Scientist: One helix of this target, a DUF2007 domain-containing protein from Hyphomicrobiales, carries an aspartate that hydrogen bonds to a whole stretch of our nanobody's backbone.

The target is: MEIIARVPDATLARSLIVALRAYGFHPEDAQDGGLPGITDPIFGRGVPIRVPEEEAEDCRVLAAELLKEMQAR

The starting nanobody is: QVQLVESGGGLVRPGGSLRLSCAASGSISNLLAMGWYRQAPGKQRELVARIFQAGTINYADSVKGRFTISRDNAKNAVYLQMNSLKPEDTAVYYCNAESSKNLSVDYWGQGTQVTVSS

Predicted complex (target, then binder):
């Protein structure tokens, strides 16, 4: 498994995972990898999104574009 | 703008094989994926196979083990090798390309007829 994105909150992470699965990728379920209640870039690194290594390069490109669209408003 | 040109369709008996080709031209540096969809009369268009830029591949369950998608990056082309063809594979097959710059933008070819009939 390889981390292909880190996102600031669990709601965005779940949305990204659903979209990635719709494109046929196999992300793991989201889990907060930081301390409870902390998601800032110094102590918590946000929610990691993991996929199998063999799909990581393509999935990273797609995730970046999906996040741009999801965060555009 | 991306132009897609399909070829390789035709009439074949059950159990036969065909190879579809799709050549892409134009602004192709920003493509996320290329692939094949098909539409039989009275049915919705469905994904058959898709290949992403780094080689990740998706197949519809109904074609797994029988169809193989491949890509030639030098020619900006994708191919669909269709083996063990069945009458239910009869459809118009469309080449598709998906933009990495705008996920709501798809490019489509004109389609090529595949007919599997005894």

How does the rest fit, numbering each chain sequentially?

Colleague: That is target Asp58, held by binder residues 53 to 56 in CDR2. Nearby, binder Arg50 and Glu98 hydrogen bond to target Tyr23, while Leu103 in CDR3 lies against target Leu62, Glu65, Leu66 and Glu69. All structures and outcomes here are computed predictions, not measurements.

Scientist: The first candidate changes the binder by Thr56Tyr in CDR2 and Ser100Arg in CDR3. What happens?

Colleague: It is predicted to stabilize the complex and becomes the running best. Tyr56 gives up threonine's side-chain hydrogen bond to target Asp58 but keeps the backbone one, and reaches target Glu55 and the Gly24 backbone. Where serine only grazed target Glu65, Arg100 forms a salt bridge and also rests on target Val61. Either longer side chain could be responsible.

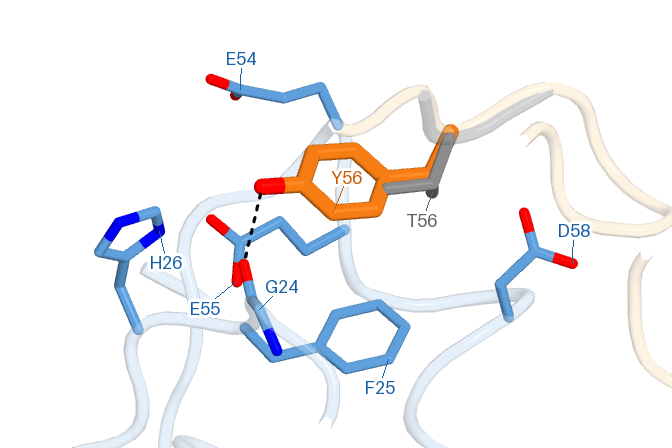
Thr56Tyr near target Gly24, Phe25, Glu55 and Asp58, with the old side chain gray, the new one orange and the target blue. Only one of the repeated predictions is pictured each time, with dashes for its possible hydrogen bonds; the text counts only contacts that most of the models share.

Scientist: What about Gln53Ile with Tyr56Thr, both in CDR2?

Colleague: The prediction is a strongly destabilized complex. Ile53 retains the backbone bond to target Asp58, but Thr56 cannot reach target Gly24 or Glu55, and Arg100 loses its salt bridge. The cost can't be assigned to one change.

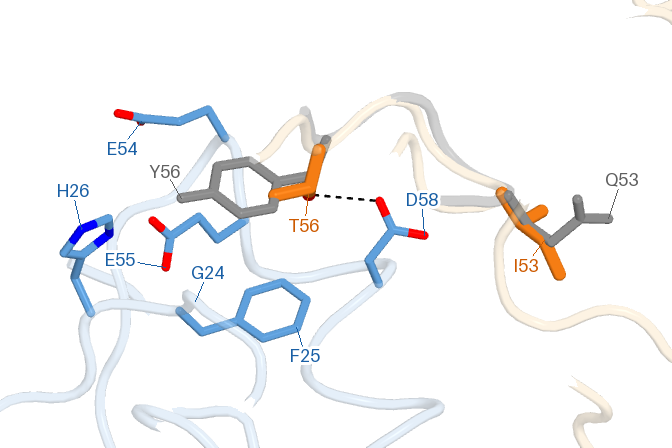
Tyr56Thr and Gln53Ile with target Gly24, Phe25, Glu55 and Asp58.

Scientist: And Ala33Ile in CDR1 with Glu98Val in CDR3?

Colleague: Together they are predicted to stabilize the complex, and both carry forward. Ile33 packs against target Tyr23, where alanine had no lasting contact. Glu98 was by now only brushing that ring, and Val98 leaves the target alone. Binder Arg50 gains a bond to the target Ala22 backbone. Covering the ring with a nonpolar side chain plausibly helps, as might removing a charge beside it.

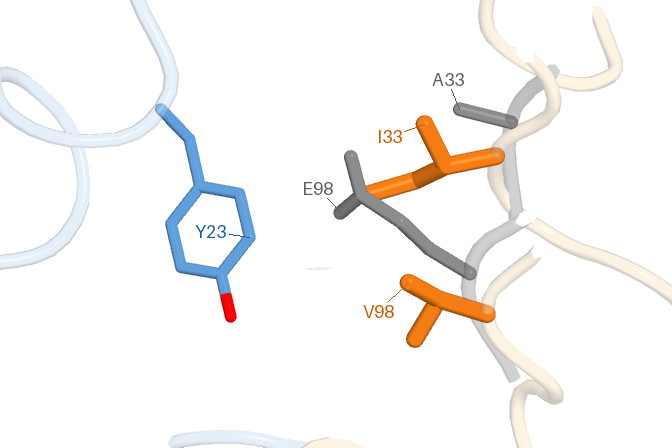
Ala33Ile and Glu98Val beside target Tyr23.

Scientist: How do Arg50Leu and Tyr56Ile fare in CDR2?

Colleague: They are predicted to destabilize the complex severely, and no reliable pose emerges. Arg50 was bonding to the backbone of target Ala22 and Tyr23, and Tyr56 to target Gly24 and Glu55. Purely hydrocarbon side chains cannot make those bonds, which may explain it.

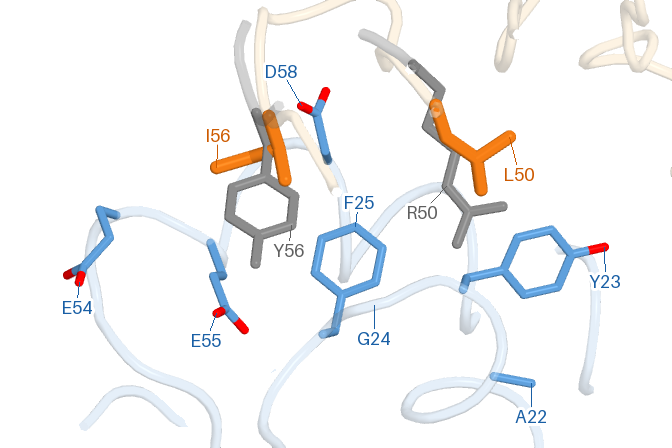
Tyr56Ile and Arg50Leu with target Ala22, Tyr23, Gly24 and Glu55.

Scientist: Suppose the neighbors change together, Phe52Tyr and Gln53Lys?

Colleague: That pair is predicted to stabilize the complex, making a new running best. Tyr52 keeps phenylalanine's packing on target Phe25 and Asp58, and trades packing on target Tyr23 for a hydrogen bond to its backbone. Lys53 holds Asp58 through its backbone, as before. The added hydroxyl, or positive charge near an acidic helix, may outweigh the losses: Arg50's bond to target Ala22, Arg100's packing on target Glu65 and Leu103's bond to target Glu69.

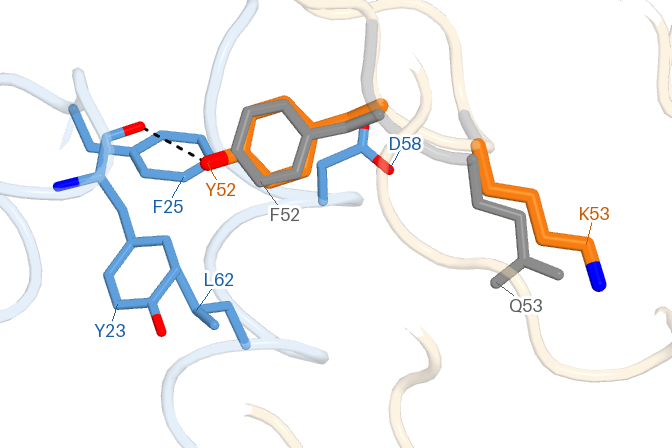
Phe52Tyr and Gln53Lys with target Tyr23, Phe25 and Asp58.

Scientist: What does Tyr56Thr do alongside Lys101Arg in CDR3?

Colleague: Predicted stability is about unchanged, so the running best stays. Neither residue at 101 engages the target steadily. Thr56 drops tyrosine's bonds to target Gly24, Glu55 and now His26, but regains its side-chain bond to target Asp58, perhaps in compensation. That suggests Gln53Ile mattered in the earlier loss, though the background differs.

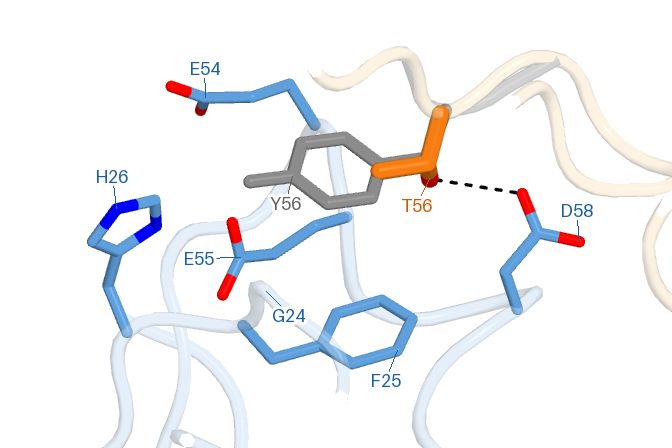
Tyr56Thr near target Gly24, His26, Glu55 and Asp58.

Scientist: Take Arg50Lys with Asn58Glu, at either end of CDR2.

Colleague: A large destabilization of the complex is predicted. Lys50 still bonds to the target Tyr23 backbone but lacks arginine's packing on that residue. Binder Asn58 was bonded to the target Gly24 backbone, which Glu58 merely skims. Charge alone may not replace arginine's flat guanidinium group, and glutamate's side chain cannot donate a hydrogen bond as asparagine's can.

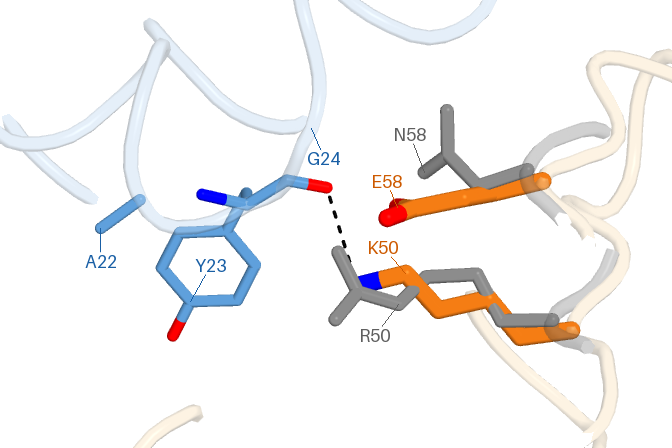
Arg50Lys and Asn58Glu beside target Ala22, Tyr23 and Gly24.

Scientist: And if Arg50Ile comes with Lys53Arg?

Colleague: The complex is predicted to be much less stable. Ile50 hardly reaches target Tyr23, Arg53 loses the backbone bond to target Asp58, and binder Asn58 stops packing on target Gly24. Arg100 regains packing on target Glu65, but CDR2 seems to loosen at both anchors.

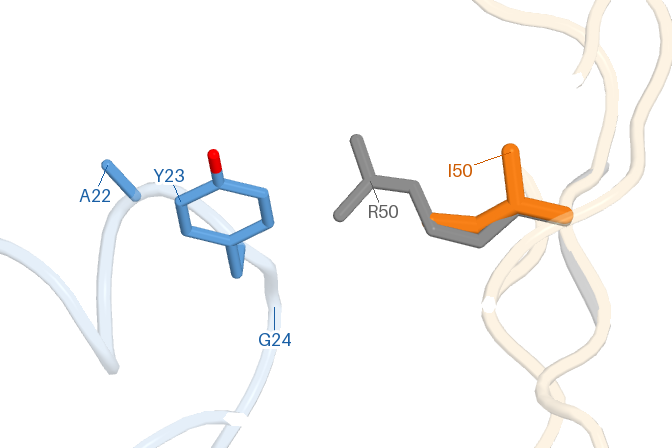
Arg50Ile near target Ala22, Tyr23 and Gly24.

Scientist: What comes of Ala54Lys in CDR2 plus Leu103Tyr in CDR3?

Colleague: These are predicted to destabilize the complex greatly, leaving the pose uncertain. Ala54 sat against target Glu57 while bonding to target Asp58, and Leu103 lay on target Leu62, Glu65 and Leu66. Either larger replacement might crowd its site, even though lysine's charge suits the acidic surroundings.

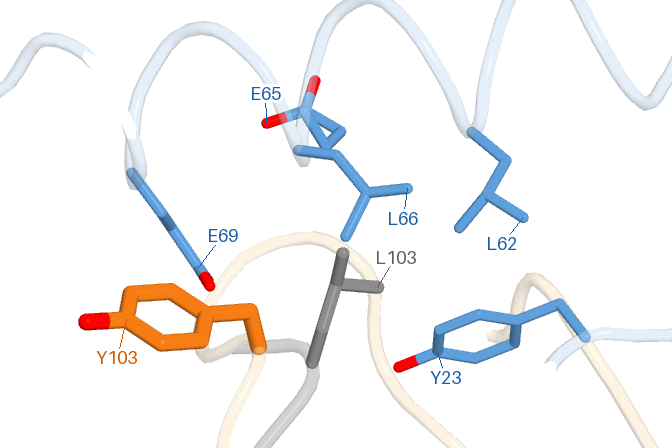
Leu103Tyr, laid onto the earlier design's pose, with target Leu62, Glu65 and Leu66.

Scientist: How about Ala54Leu with Tyr56Trp?

Colleague: They too are predicted to destabilize the complex sharply. Packing actually spreads: Leu54 onto target Asp58, Trp56 onto target Glu54, and Leu103 onto target Glu69. Tryptophan loses tyrosine's hydrogen bonds, but so did threonine at little cost. Covering acidic groups with nonpolar bulk, without supplying new polar partners, may be the problem.

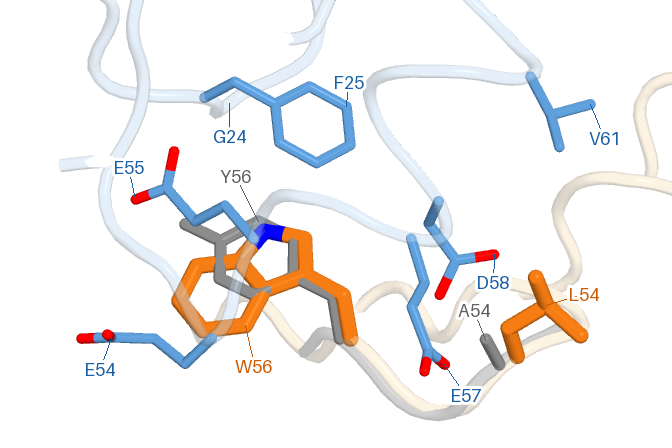
Tyr56Trp and Ala54Leu with target Phe25, Glu54, Glu57 and Asp58.

Scientist: Where do Arg50Asp and Ala54Asn lead?

Colleague: To a complex predicted to be far less stable, with no dependable pose. Aspartate is short, reverses the charge and cannot donate arginine's bond to the target Tyr23 backbone. Asparagine may also fit poorly where alanine met target Glu57.

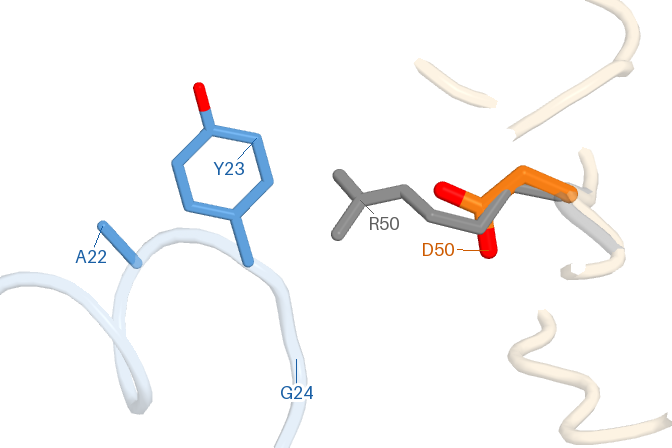
Arg50Asp, laid onto the earlier design's pose, near target Ala22, Tyr23 and Gly24.

Scientist: What is the outcome for Tyr52Asn with Ala54Thr?

Colleague: Heavy destabilization of the complex is predicted, and the nanobody cannot be placed with confidence. Asparagine lacks the ring that lay on target Phe25 and Asp58, and probably the reach to the target Tyr23 backbone. Threonine's branching could also distort the turn around Asp58.

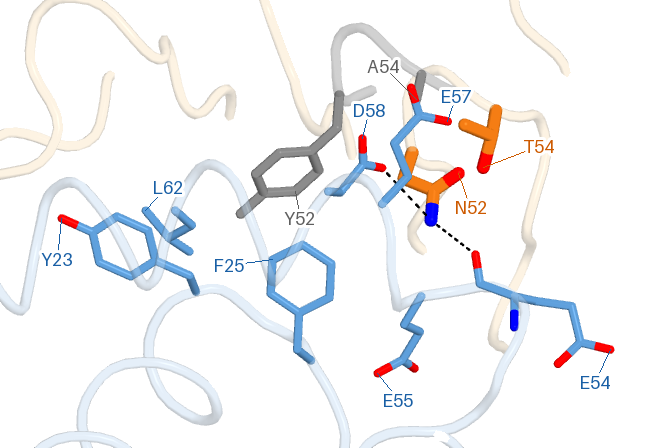
Tyr52Asn and Ala54Thr with target Tyr23, Phe25, Glu57 and Asp58.

Scientist: And Tyr56Asp together with Leu103Phe?

Colleague: The pair is predicted to destabilize the complex markedly, without a trustworthy pose. Asp56 would put negative charge where tyrosine met target Glu55 and Asp58, so repulsion is plausible. Phenylalanine stays nonpolar, but its rigid ring may not fit leucine's place on target Leu62 and Leu66.

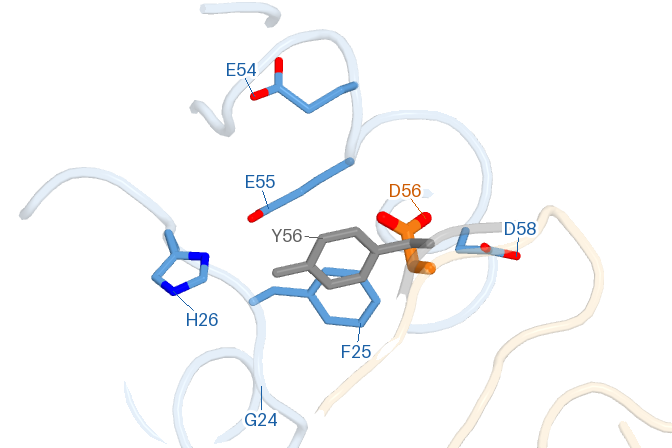
Tyr56Asp near target Phe25, Glu55 and Asp58.

Scientist: What if Ala54Asn is paired with Leu103His?

Colleague: The complex is again predicted to be greatly destabilized, its pose unresolved. Histidine brings a polar ring to the patch formed by target Leu62 and Leu66, and asparagine adds bulk beside target Glu57. Either could account for it.

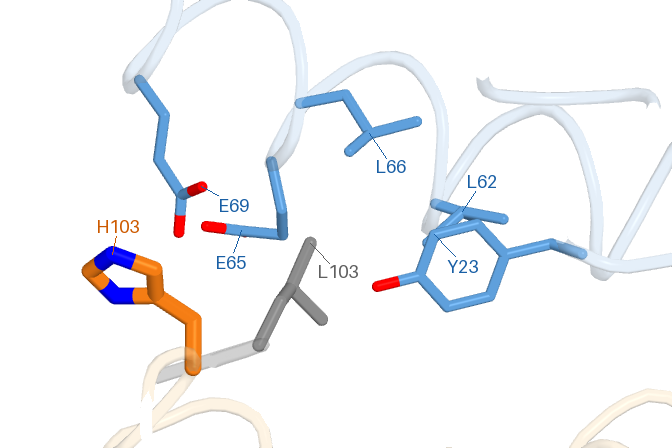
Leu103His, laid onto the earlier design's pose, with target Leu62, Glu65 and Leu66.

Scientist: How does Leu31Phe in CDR1 do with Tyr56Thr?

Colleague: It is predicted to destabilize the complex, though less drastically. Neither residue at 31 has a stable target contact. Thr56 makes the same trade as before, and Arg100 regains packing on target Glu65. Since threonine was tolerated with Lys101Arg, Phe31 may act indirectly, but the contacts don't show how.

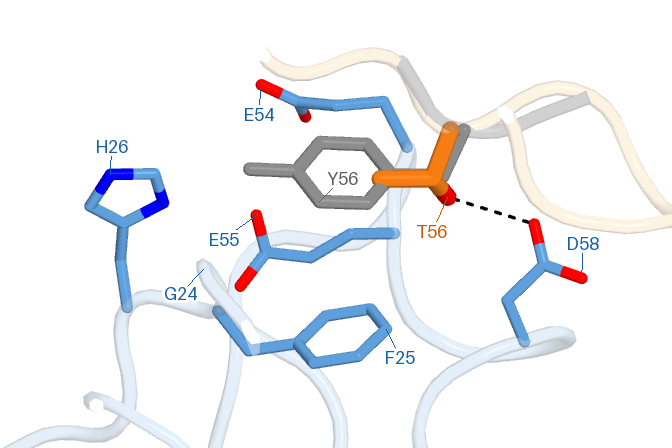
Tyr56Thr with target Gly24, Phe25, His26 and Asp58.

Scientist: And Arg50Gln with Gly55Tyr?

Colleague: That candidate is predicted to destabilize the complex substantially and yields no credible pose. Glutamine can donate hydrogen bonds but may fall short of target Tyr23. Gly55 bonds to target Asp58 within the turn, where glycine's backbone freedom may be needed.

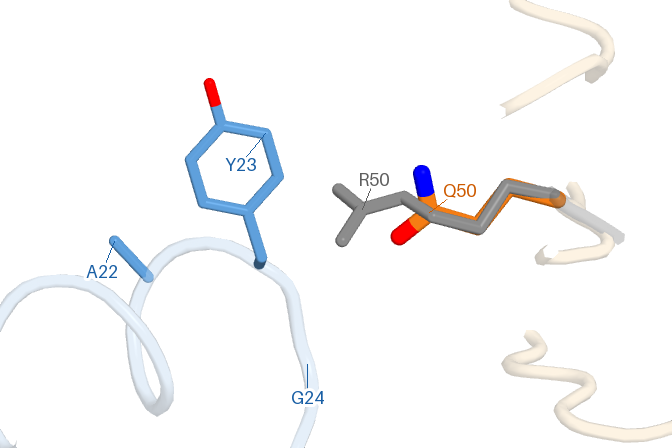
Arg50Gln, laid onto the earlier design's pose, near target Ala22, Tyr23 and Gly24.

Scientist: Which design is best overall?

Colleague: The one carrying Ala33Ile, Phe52Tyr, Gln53Lys, Thr56Tyr, Glu98Val and Ser100Arg. It is predicted to form a far more stable complex than the start, with a confidently modelled interface.

Its sequence is: QVQLVESGGGLVRPGGSLRLSCAASGSISNLLIMGWYRQAPGKQRELVARIYKAGYINYADSVKGRFTISRDNAKNAVYLQMNSLKPEDTAVYYCNAVSRKNLSVDYWGQGTQVTVSS

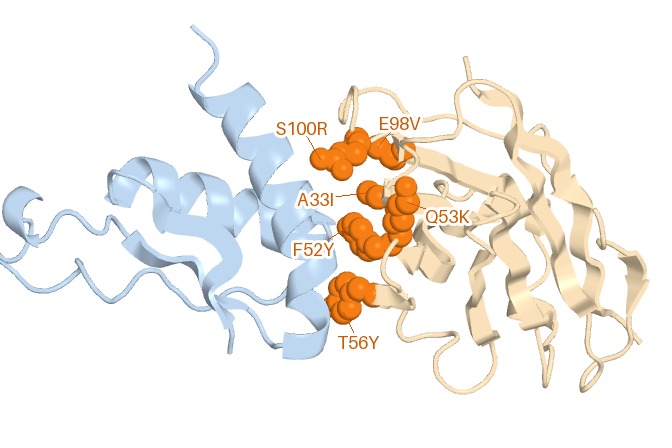
The final complex, with the target pale blue, the binder pale orange and side chains that differ from the start as orange spheres.

Scientist: So what does this target want from a binder?

Colleague: The predictions favor a CDR2 turn whose backbone cradles target Asp58, with small Ala54 and Gly55, and tyrosine at 56, though threonine can serve. Around target Tyr23, Gly24 and Phe25, they favor nonpolar Ile33, aromatic Tyr52, and hydrogen bond donors in Arg50 and Asn58. Along the helix, they favor positive Arg100 opposite target Glu65 and aliphatic Leu103 on target Leu62 and Leu66.

Because changes came in pairs, each preference is an inference. With that caution, the predictions argue against replacing Arg50, enlarging 54 or 55, putting rings at 103, or adding acidic side chains facing this already acidic site.